# Antibody Fv variants against an Rrf2 family transcriptional regulator

The target was an Rrf2 family transcriptional regulator from unclassified Spirochaetota, possibly just one domain of it.

Target sequence: MSELVQISEAALLALHSMVMIAQSHGGWVSVREIAEKTSSSENHLAKVMQRLTRAGHVRSVRGPKGGFMLAADPDKISLLDIYEAIEGKVTHTSCPFKRDKCLFNFCIFYGLIGKTTDDLVRHLSSTTLKMMAEK

Starting Fv, with heavy (H:) and light (L:) chains each numbered sequentially: VH: QVQLQQSGAELVRPGTSVKVSCKASGYTFSKQPVQWIKQRPGQGLEWIGVISYDGELIDYNANFKGKATLTADKSSSIVYMQLSSLTSDDSAVYFCARYNPYSPTALSYWGQGTTLTVSS VL: DVVMTQTPLSLPVSLGDQASISCSSSQSLTGGGGYTFLHWYLQKPGQSPKLLIYKGSDRYSGVPDRFSGSGSGTYFTLKISRVEAEDLGVYFCSQDIQAPLTFGGGTKLEIK

Computed backbone of the complex, before any changes:
Amino acid sequence: MSELVQISEAALLALHSMVMIAQSHGGWVSVREIAEKTSSSENHLAKVMQRLTRAGHVRSVRGPKGGFMLAADPDKISLLDIYEAIEGKVTHTSCPFKRDKCLFNFCIFYGLIGKTTDDLVRHLSSTTLKMMAEK
Amino acid sequence: QVQLQQSGAELVRPGTSVKVSCKASGYTFSKQPVQWIKQRPGQGLEWIGVISYDGELIDYNANFKGKATLTADKSSSIVYMQLSSLTSDDSAVYFCARYNPYSPTALSYWGQGTTLTVSS
Amino acid sequence: DVVMTQTPLSLPVSLGDQASISCSSSQSLTGGGGYTFLHWYLQKPGQSPKLLIYKGSDRYSGVPDRFSGSGSGTYFTLKISRVEAEDLGVYFCSQDIQAPLTFGGGTKLEIK
């Protein structure tokens, strides 16, 4: 079965891990706890979290039970910031064929690809990590 | 605003132990880390270690393993640092510090400091 | 351990002068997204350090805009465009990218 909207496993893990860390309210959360709750391997999680560290969203806390805490204000981290830390900057491409000129004087999708992308980007950019932590 | 209130100045003899406290005013979260930092007179700042209020995170600078012991009492929002086998090198001002839990960008809350004088 | 080297150790100024303080690190403090784990503090006599600049360039709440931070990677600068009497004290840079947290040796800003 295929899905029309595909979000990578790495991006989904990053989003869920960041919400978990934010729910600790300025605390740290161990790699083991995140991996258990997300049903992911610690190795895969560590790679995802390295990208989030490089983006400045988290810092590592060393010790026998290594883990992560937020490095930025959760009210200033959008879900889009987290997504783009994994996938790179989202482009507002209205044409999935990626042509400069359309073959027709109309779009076979009637502009829905662009609208759907814009709607999703708008949702992700307006939703902060703080909002998710307070649910 | 969170304030960190440290216990008062200590004048102690070499070879003894001392326990410094750091109490947070206001609400604390169990996983929040509290840092301890040493400053000898006219010298820079040296990180001692970190403890969370639930005691699950504890880590030390290698230079302070065996010298400092960190403990926490989550119910009272207090963390403690015990220094053992005191020598004149332990004479310093000791700070507790932590991140703002709602804006954890840098250590923004610092206690007023506890002056320790070790003299014979 | 990340070694922080701060210069100068002493910076005599006249009120109204510009002042510039440098801090270097033994490894990069800048992440891939341009985030910087480098912070600046001012410590006045008998007081605890107070945060001035975080993430290399962001002013903390209540810090005047005459303070500016810049730099990336391993080299960072704090500038004061017009020194006032309240700016006197010891300035420290710090990193929190990894434990142990480490600090520069300090720069004493004092009147000539």

All structures and effects below came from comparing computer-predicted complexes, and nothing was measured.

## H:Y99P

H:Y99, in CDR-H3, packed against target strand residues R59 and M69. With proline there, predicted affinity decreased, and the model could not place the Fv reliably. Proline lacks both the broad aromatic face and a backbone NH, so it may have cost packing, loop shape or both.

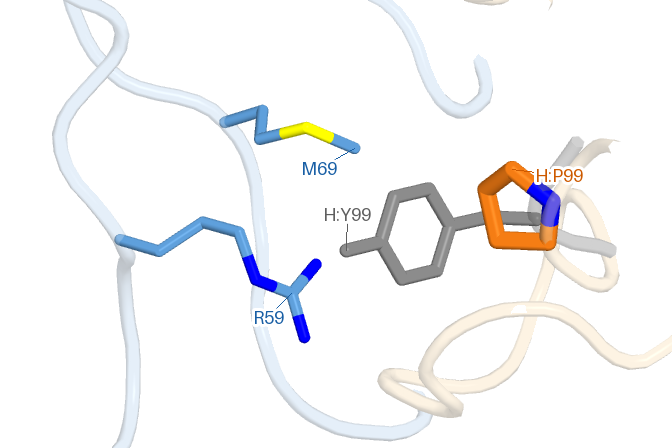
H:Y99P overlaid on the earlier pose near target R59 and M69, with the old side chain gray, the new one orange and target residues blue. The close-ups each come from a single predicted structure, whose polar contacts are dashed; the text follows the consensus of the predictions, so the two can differ.

## H:K31L + H:L57F

H:K31, in CDR-H1, lay against target G27 and W28, shared a backbone hydrogen bond with W28 and formed a salt bridge with E33. H:L57, in CDR-H2, packed on target W28 and V61.

This variant was expected to be a weaker binder and had no dependable pose. Leucine cannot replace the salt bridge, but the bulkier phenylalanine could also have been responsible.

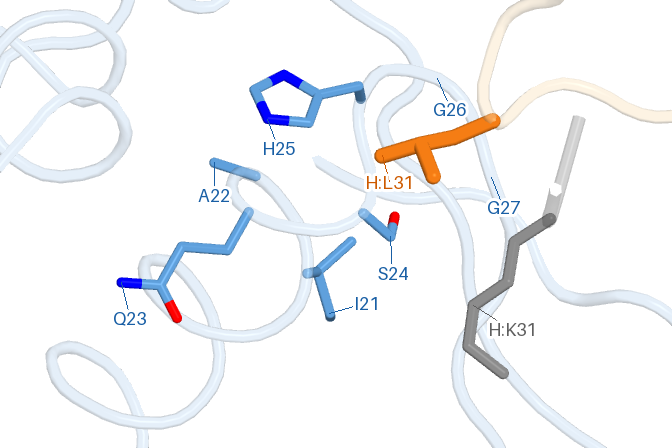
H:K31L overlaid on the earlier pose beside target I21 through G27.

## H:L57D

Here the leucine against target W28 and V61 was the only residue changed. Aspartate was expected to reduce affinity, and the binding geometry became uncertain. A short, charged side chain is probably a poor cover for an indole ring and a valine.

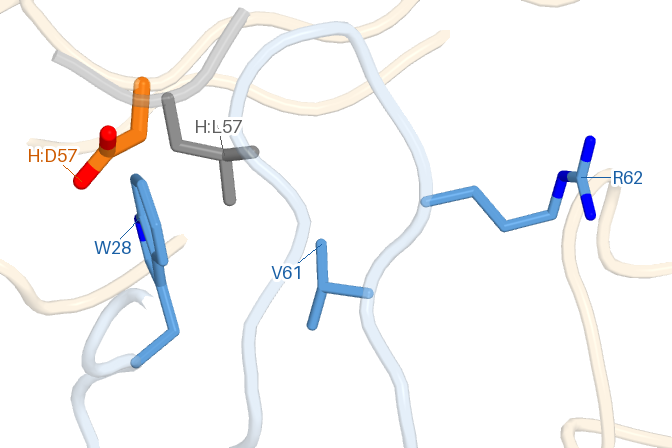
H:L57D overlaid on the earlier pose near target W28, V61 and R62.

## H:L57E

Glutamate offered the same charge with a longer reach, again replacing the leucine on target W28 and V61. It was a poorer predicted binder than the starting design, with no trustworthy pose. Target R62 and K65 were nearby, but any attraction to them apparently did not make up for losing the hydrophobic side chain.

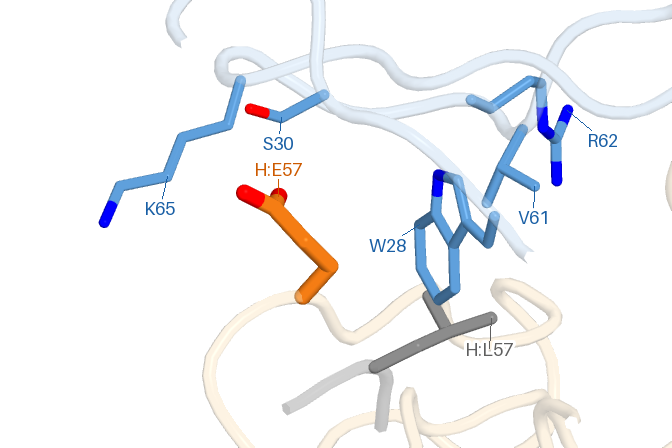
H:L57E with target W28, V61, R62 and K65.

## H:L57Y + H:P101M

This variant put tyrosine in place of the leucine on target W28 and V61, and methionine in place of a CDR-H3 proline that only grazed target H25 and G26.

Predicted affinity fell, and no clear binding mode emerged. The ring may have been too large, or removing proline may have loosened CDR-H3. The pair could not separate these possibilities.

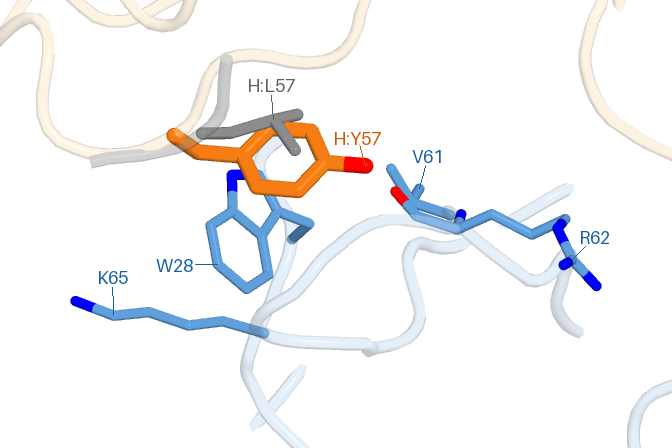
H:L57Y overlaid on the earlier pose near target W28, V61, R62 and K65.

## H:L57F + H:T105S

Phenylalanine again replaced the leucine on target W28 and V61. The accompanying mutation trimmed a methyl group from H:T105, which packed on target A72 and made a backbone hydrogen bond to R59.

The combination was expected to reduce affinity, and its placement was unreliable. Every variant with an aromatic at H:57 had now fared worse, suggesting a preference for leucine's shape, although each carried a second mutation.

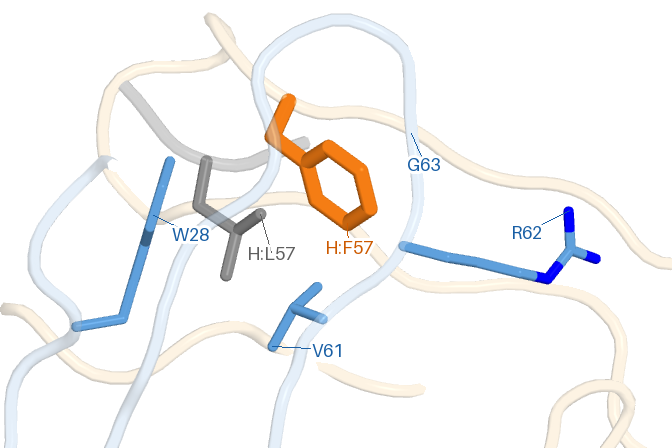
H:L57F with target W28 and V61 through G63.

## H:D59Y + L:G31W

Both original residues sat at the fringe: H:D59 brushed target R62 and G63, and L:G31, in CDR-L1, brushed target R54.

The variant was a poorer predicted binder, without a convincing pose. Such faint contacts explained little, though large rings could have crowded the edges, and tyrosine removed a negative charge near an arginine.

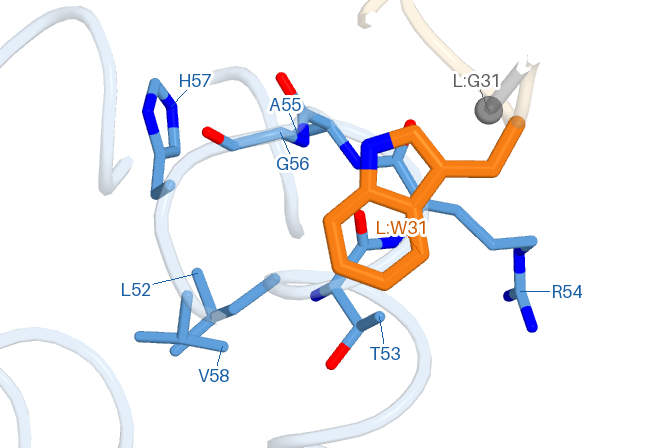
L:G31W overlaid on the earlier pose beside target L52 through V58.

## H:L57G + L:D96G

These mutations removed the leucine side chain on target W28 and V61, along with the CDR-L3 aspartate that formed a salt bridge with target R59.

Predicted affinity decreased, and the model did not settle on a pose. Lost packing, lost charge pairing and extra loop flexibility were all plausible causes.

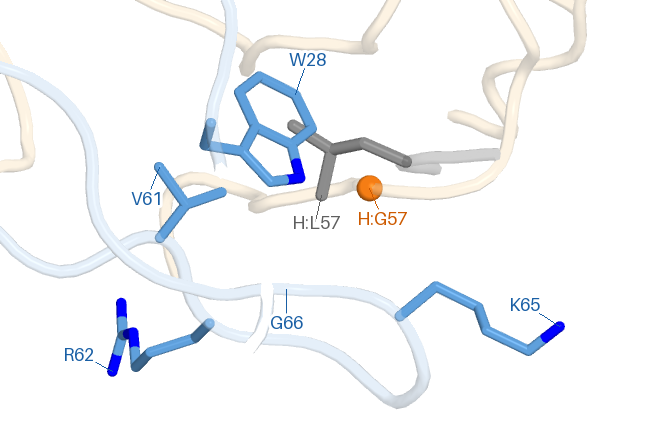
H:L57G with target W28, V61, R62, K65 and G66.

## H:Y102D

H:Y102, in CDR-H3, made only glancing contact with target D73 and P74. Aspartate was expected to enhance affinity, and this variant replaced the starting sequence as the best design so far.

H:D102 touched those residues just as lightly, so its own contacts did not explain the gain. Elsewhere, H:Q32 gained a hydrogen bond to the target H25 backbone, and H:P33 and H:V50 packed on W28. H:L57 lost its packing on V61, and H:T105 eased away from A72. The Fv may have reseated itself toward the target's H25–W28 loop.

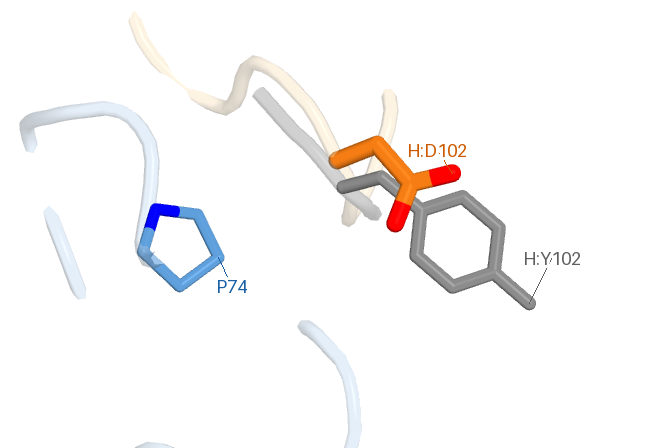
H:Y102D beside target P74.

## L:G33N

On the H:Y102D background, L:G33 in CDR-L1 shared a backbone hydrogen bond with target R54. With asparagine, predicted affinity increased, and the mutation was carried forward.

The backbone bond moved to target A55, while the new side chain packed on A55 and G56 and hydrogen-bonded to their backbone. A helix ends here, and a small polar side chain probably suited its exposed backbone groups. H:V50 lost its packing on target W28, as did L:Y35 on G56.

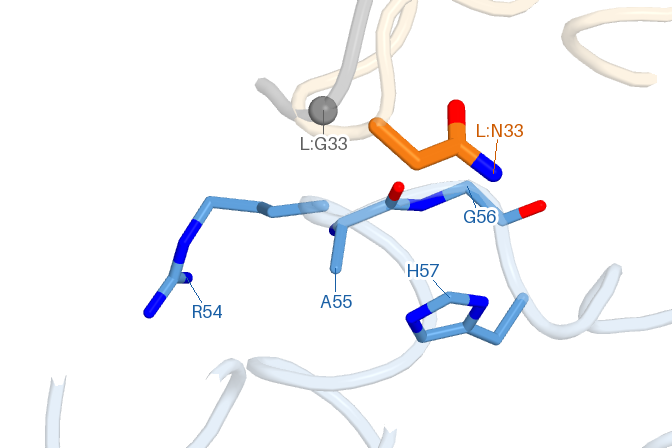
L:G33N with target R54 through H57.

## H:T105F

H:T105 sat next to target A72, with its backbone hydrogen-bonded to R59. Phenylalanine was expected to give a much weaker binder than the best design so far, and no reliable pose remained. There was probably too little room for the ring where CDR-H3 pressed against the target.

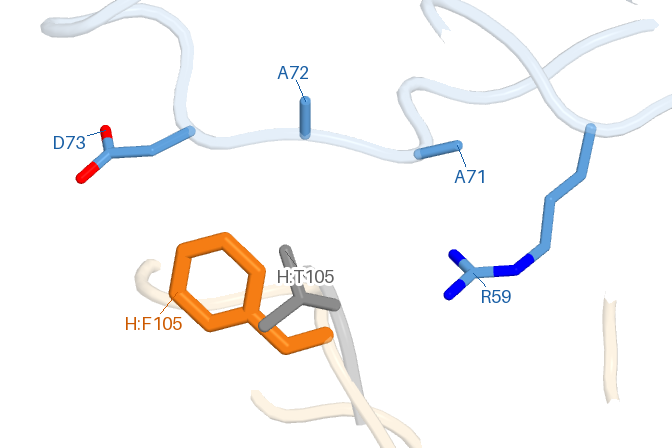
H:T105F with target R59 and A71 through D73.

## H:T28V + L:Y35N

H:T28, in CDR-H1, had no consistent target contact, while L:Y35, in CDR-L1, packed on target A72. The pair produced a better predicted binder, and both mutations were kept.

H:V28 still made no steady contact, but L:N35 hydrogen-bonded to the backbone of target G56 and A71. H:Y99 gained a hydrogen bond to target R59, L:N33 gained one to H57, and L:F37 packed on R59. The smaller polar residue may have let CDR-L1 sit closer, although an indirect contribution from valine could not be excluded.

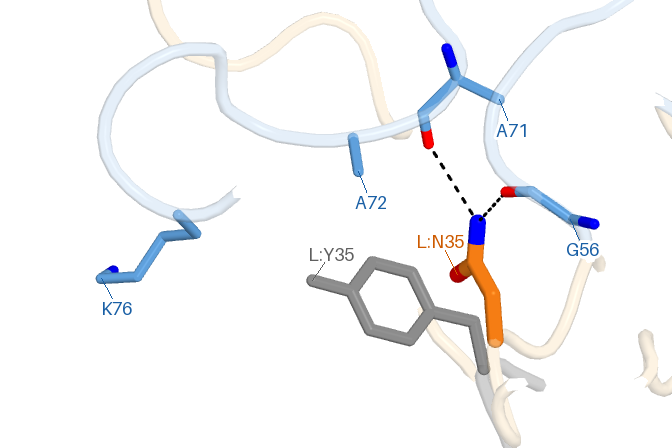
L:Y35N with target G56, A71, A72 and K76.

## L:N33S

By now L:N33 bonded to the target A55 backbone through both its main chain and side chain, packed along A55 through H57, and hydrogen-bonded to H57. Serine left predicted affinity essentially unchanged, so asparagine stayed.

L:S33 kept the bonds to A55 and gave up the rest. This suggested that reaching the backbone at the helix end mattered more than the additional contacts.

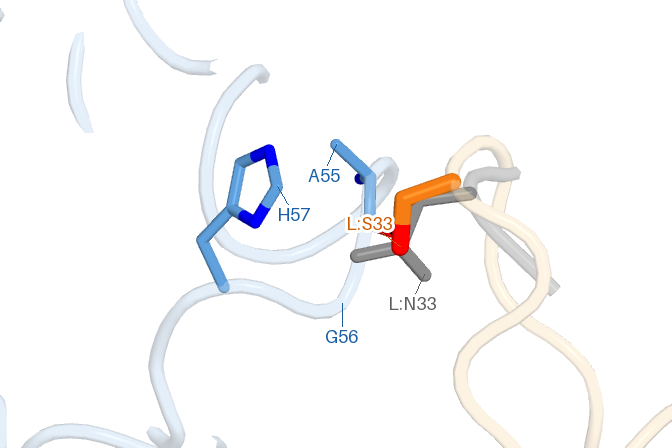
L:N33S with target A55, G56 and H57.

## L:G31I + L:N35S

L:G31 skimmed target R54 through G56, and L:N35 hydrogen-bonded to the backbone of G56 and A71. This variant was expected to be a stronger binder and became the best design so far.

Neither new residue did much directly: L:I31 grazed target T53, and L:S35 grazed G56. Across the interface, however, H:D59 formed a salt bridge with target R62, H:D102 formed one with K130, and H:P101 packed on H25. H:D59 lost packing on V61, and H:Y99 lost its hydrogen bond and packing with R59. A shift of the whole Fv seemed likely, but neither mutation could be credited individually.

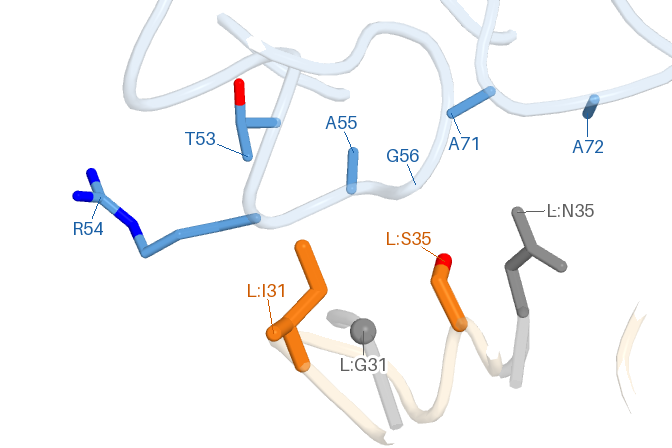
L:G31I + L:N35S with target T53 through G56, A71 and A72.

## L:D96R

L:D96 still formed its salt bridge with target R59. Reversing the charge sharply decreased predicted affinity and left no credible pose, so aspartate stayed. A long, positive side chain facing another arginine probably caused repulsion and crowding.

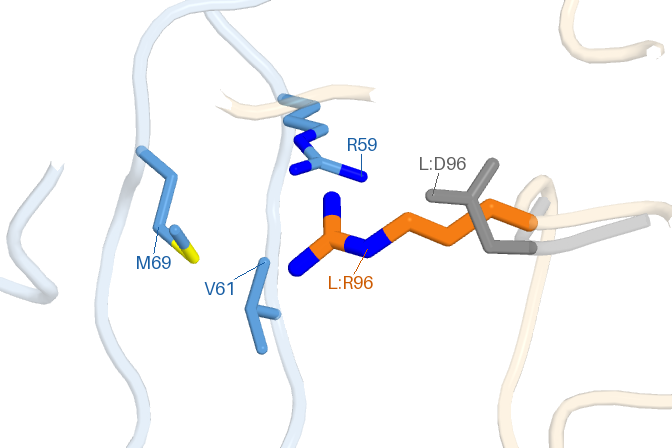
L:D96R overlaid on the earlier pose near target R59, V61 and M69.

## The best design

The overall best carried H:T28V + H:Y102D + L:G31I + L:G33N + L:Y35S. It was expected to be a far stronger binder than the start, and its interface was modelled with confidence.

Final sequence: VH: QVQLQQSGAELVRPGTSVKVSCKASGYVFSKQPVQWIKQRPGQGLEWIGVISYDGELIDYNANFKGKATLTADKSSSIVYMQLSSLTSDDSAVYFCARYNPDSPTALSYWGQGTTLTVSS VL: DVVMTQTPLSLPVSLGDQASISCSSSQSLTIGNGSTFLHWYLQKPGQSPKLLIYKGSDRYSGVPDRFSGSGSGTYFTLKISRVEAEDLGVYFCSQDIQAPLTFGGGTKLEIK

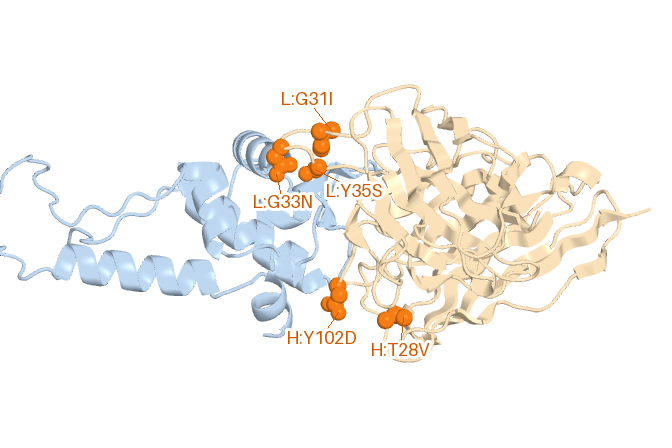
The final complex, with the target pale blue, the Fv pale orange and the side chains that differ from the start as orange spheres.

## What the predictions favored for this target

The predictions favored keeping the core around target W28, R59 and M69. That meant leucine at H:57 against W28, tyrosine at H:99 against M69, and an acidic L:96 opposite R59. Compact residues suited H:104 and H:105, where the final design bonded to R59 through the H:P104 backbone and packed on target L70, A71 and P74. L:F37 covered R59 and A71.

Around that core, the best model paired opposite charges: H:K31 with target E33, H:D59 with R62, and H:D102 with K130. H:F29, H:Q32 and H:P101 gathered around target H25. In CDR-L1, the predictions favored asparagine or serine at L:33 to reach the target A55 backbone. They were also compatible with a small polar L:35 and isoleucine at L:31, both tested only in pairs.

The clearest things to avoid were a bulky ring at H:105 and a positive charge at L:96, followed by proline at H:99 and acids at H:57. Aromatics at H:57, H:59 and L:31 also appeared only in poorer predicted binders, but always alongside another mutation, so that evidence was less direct.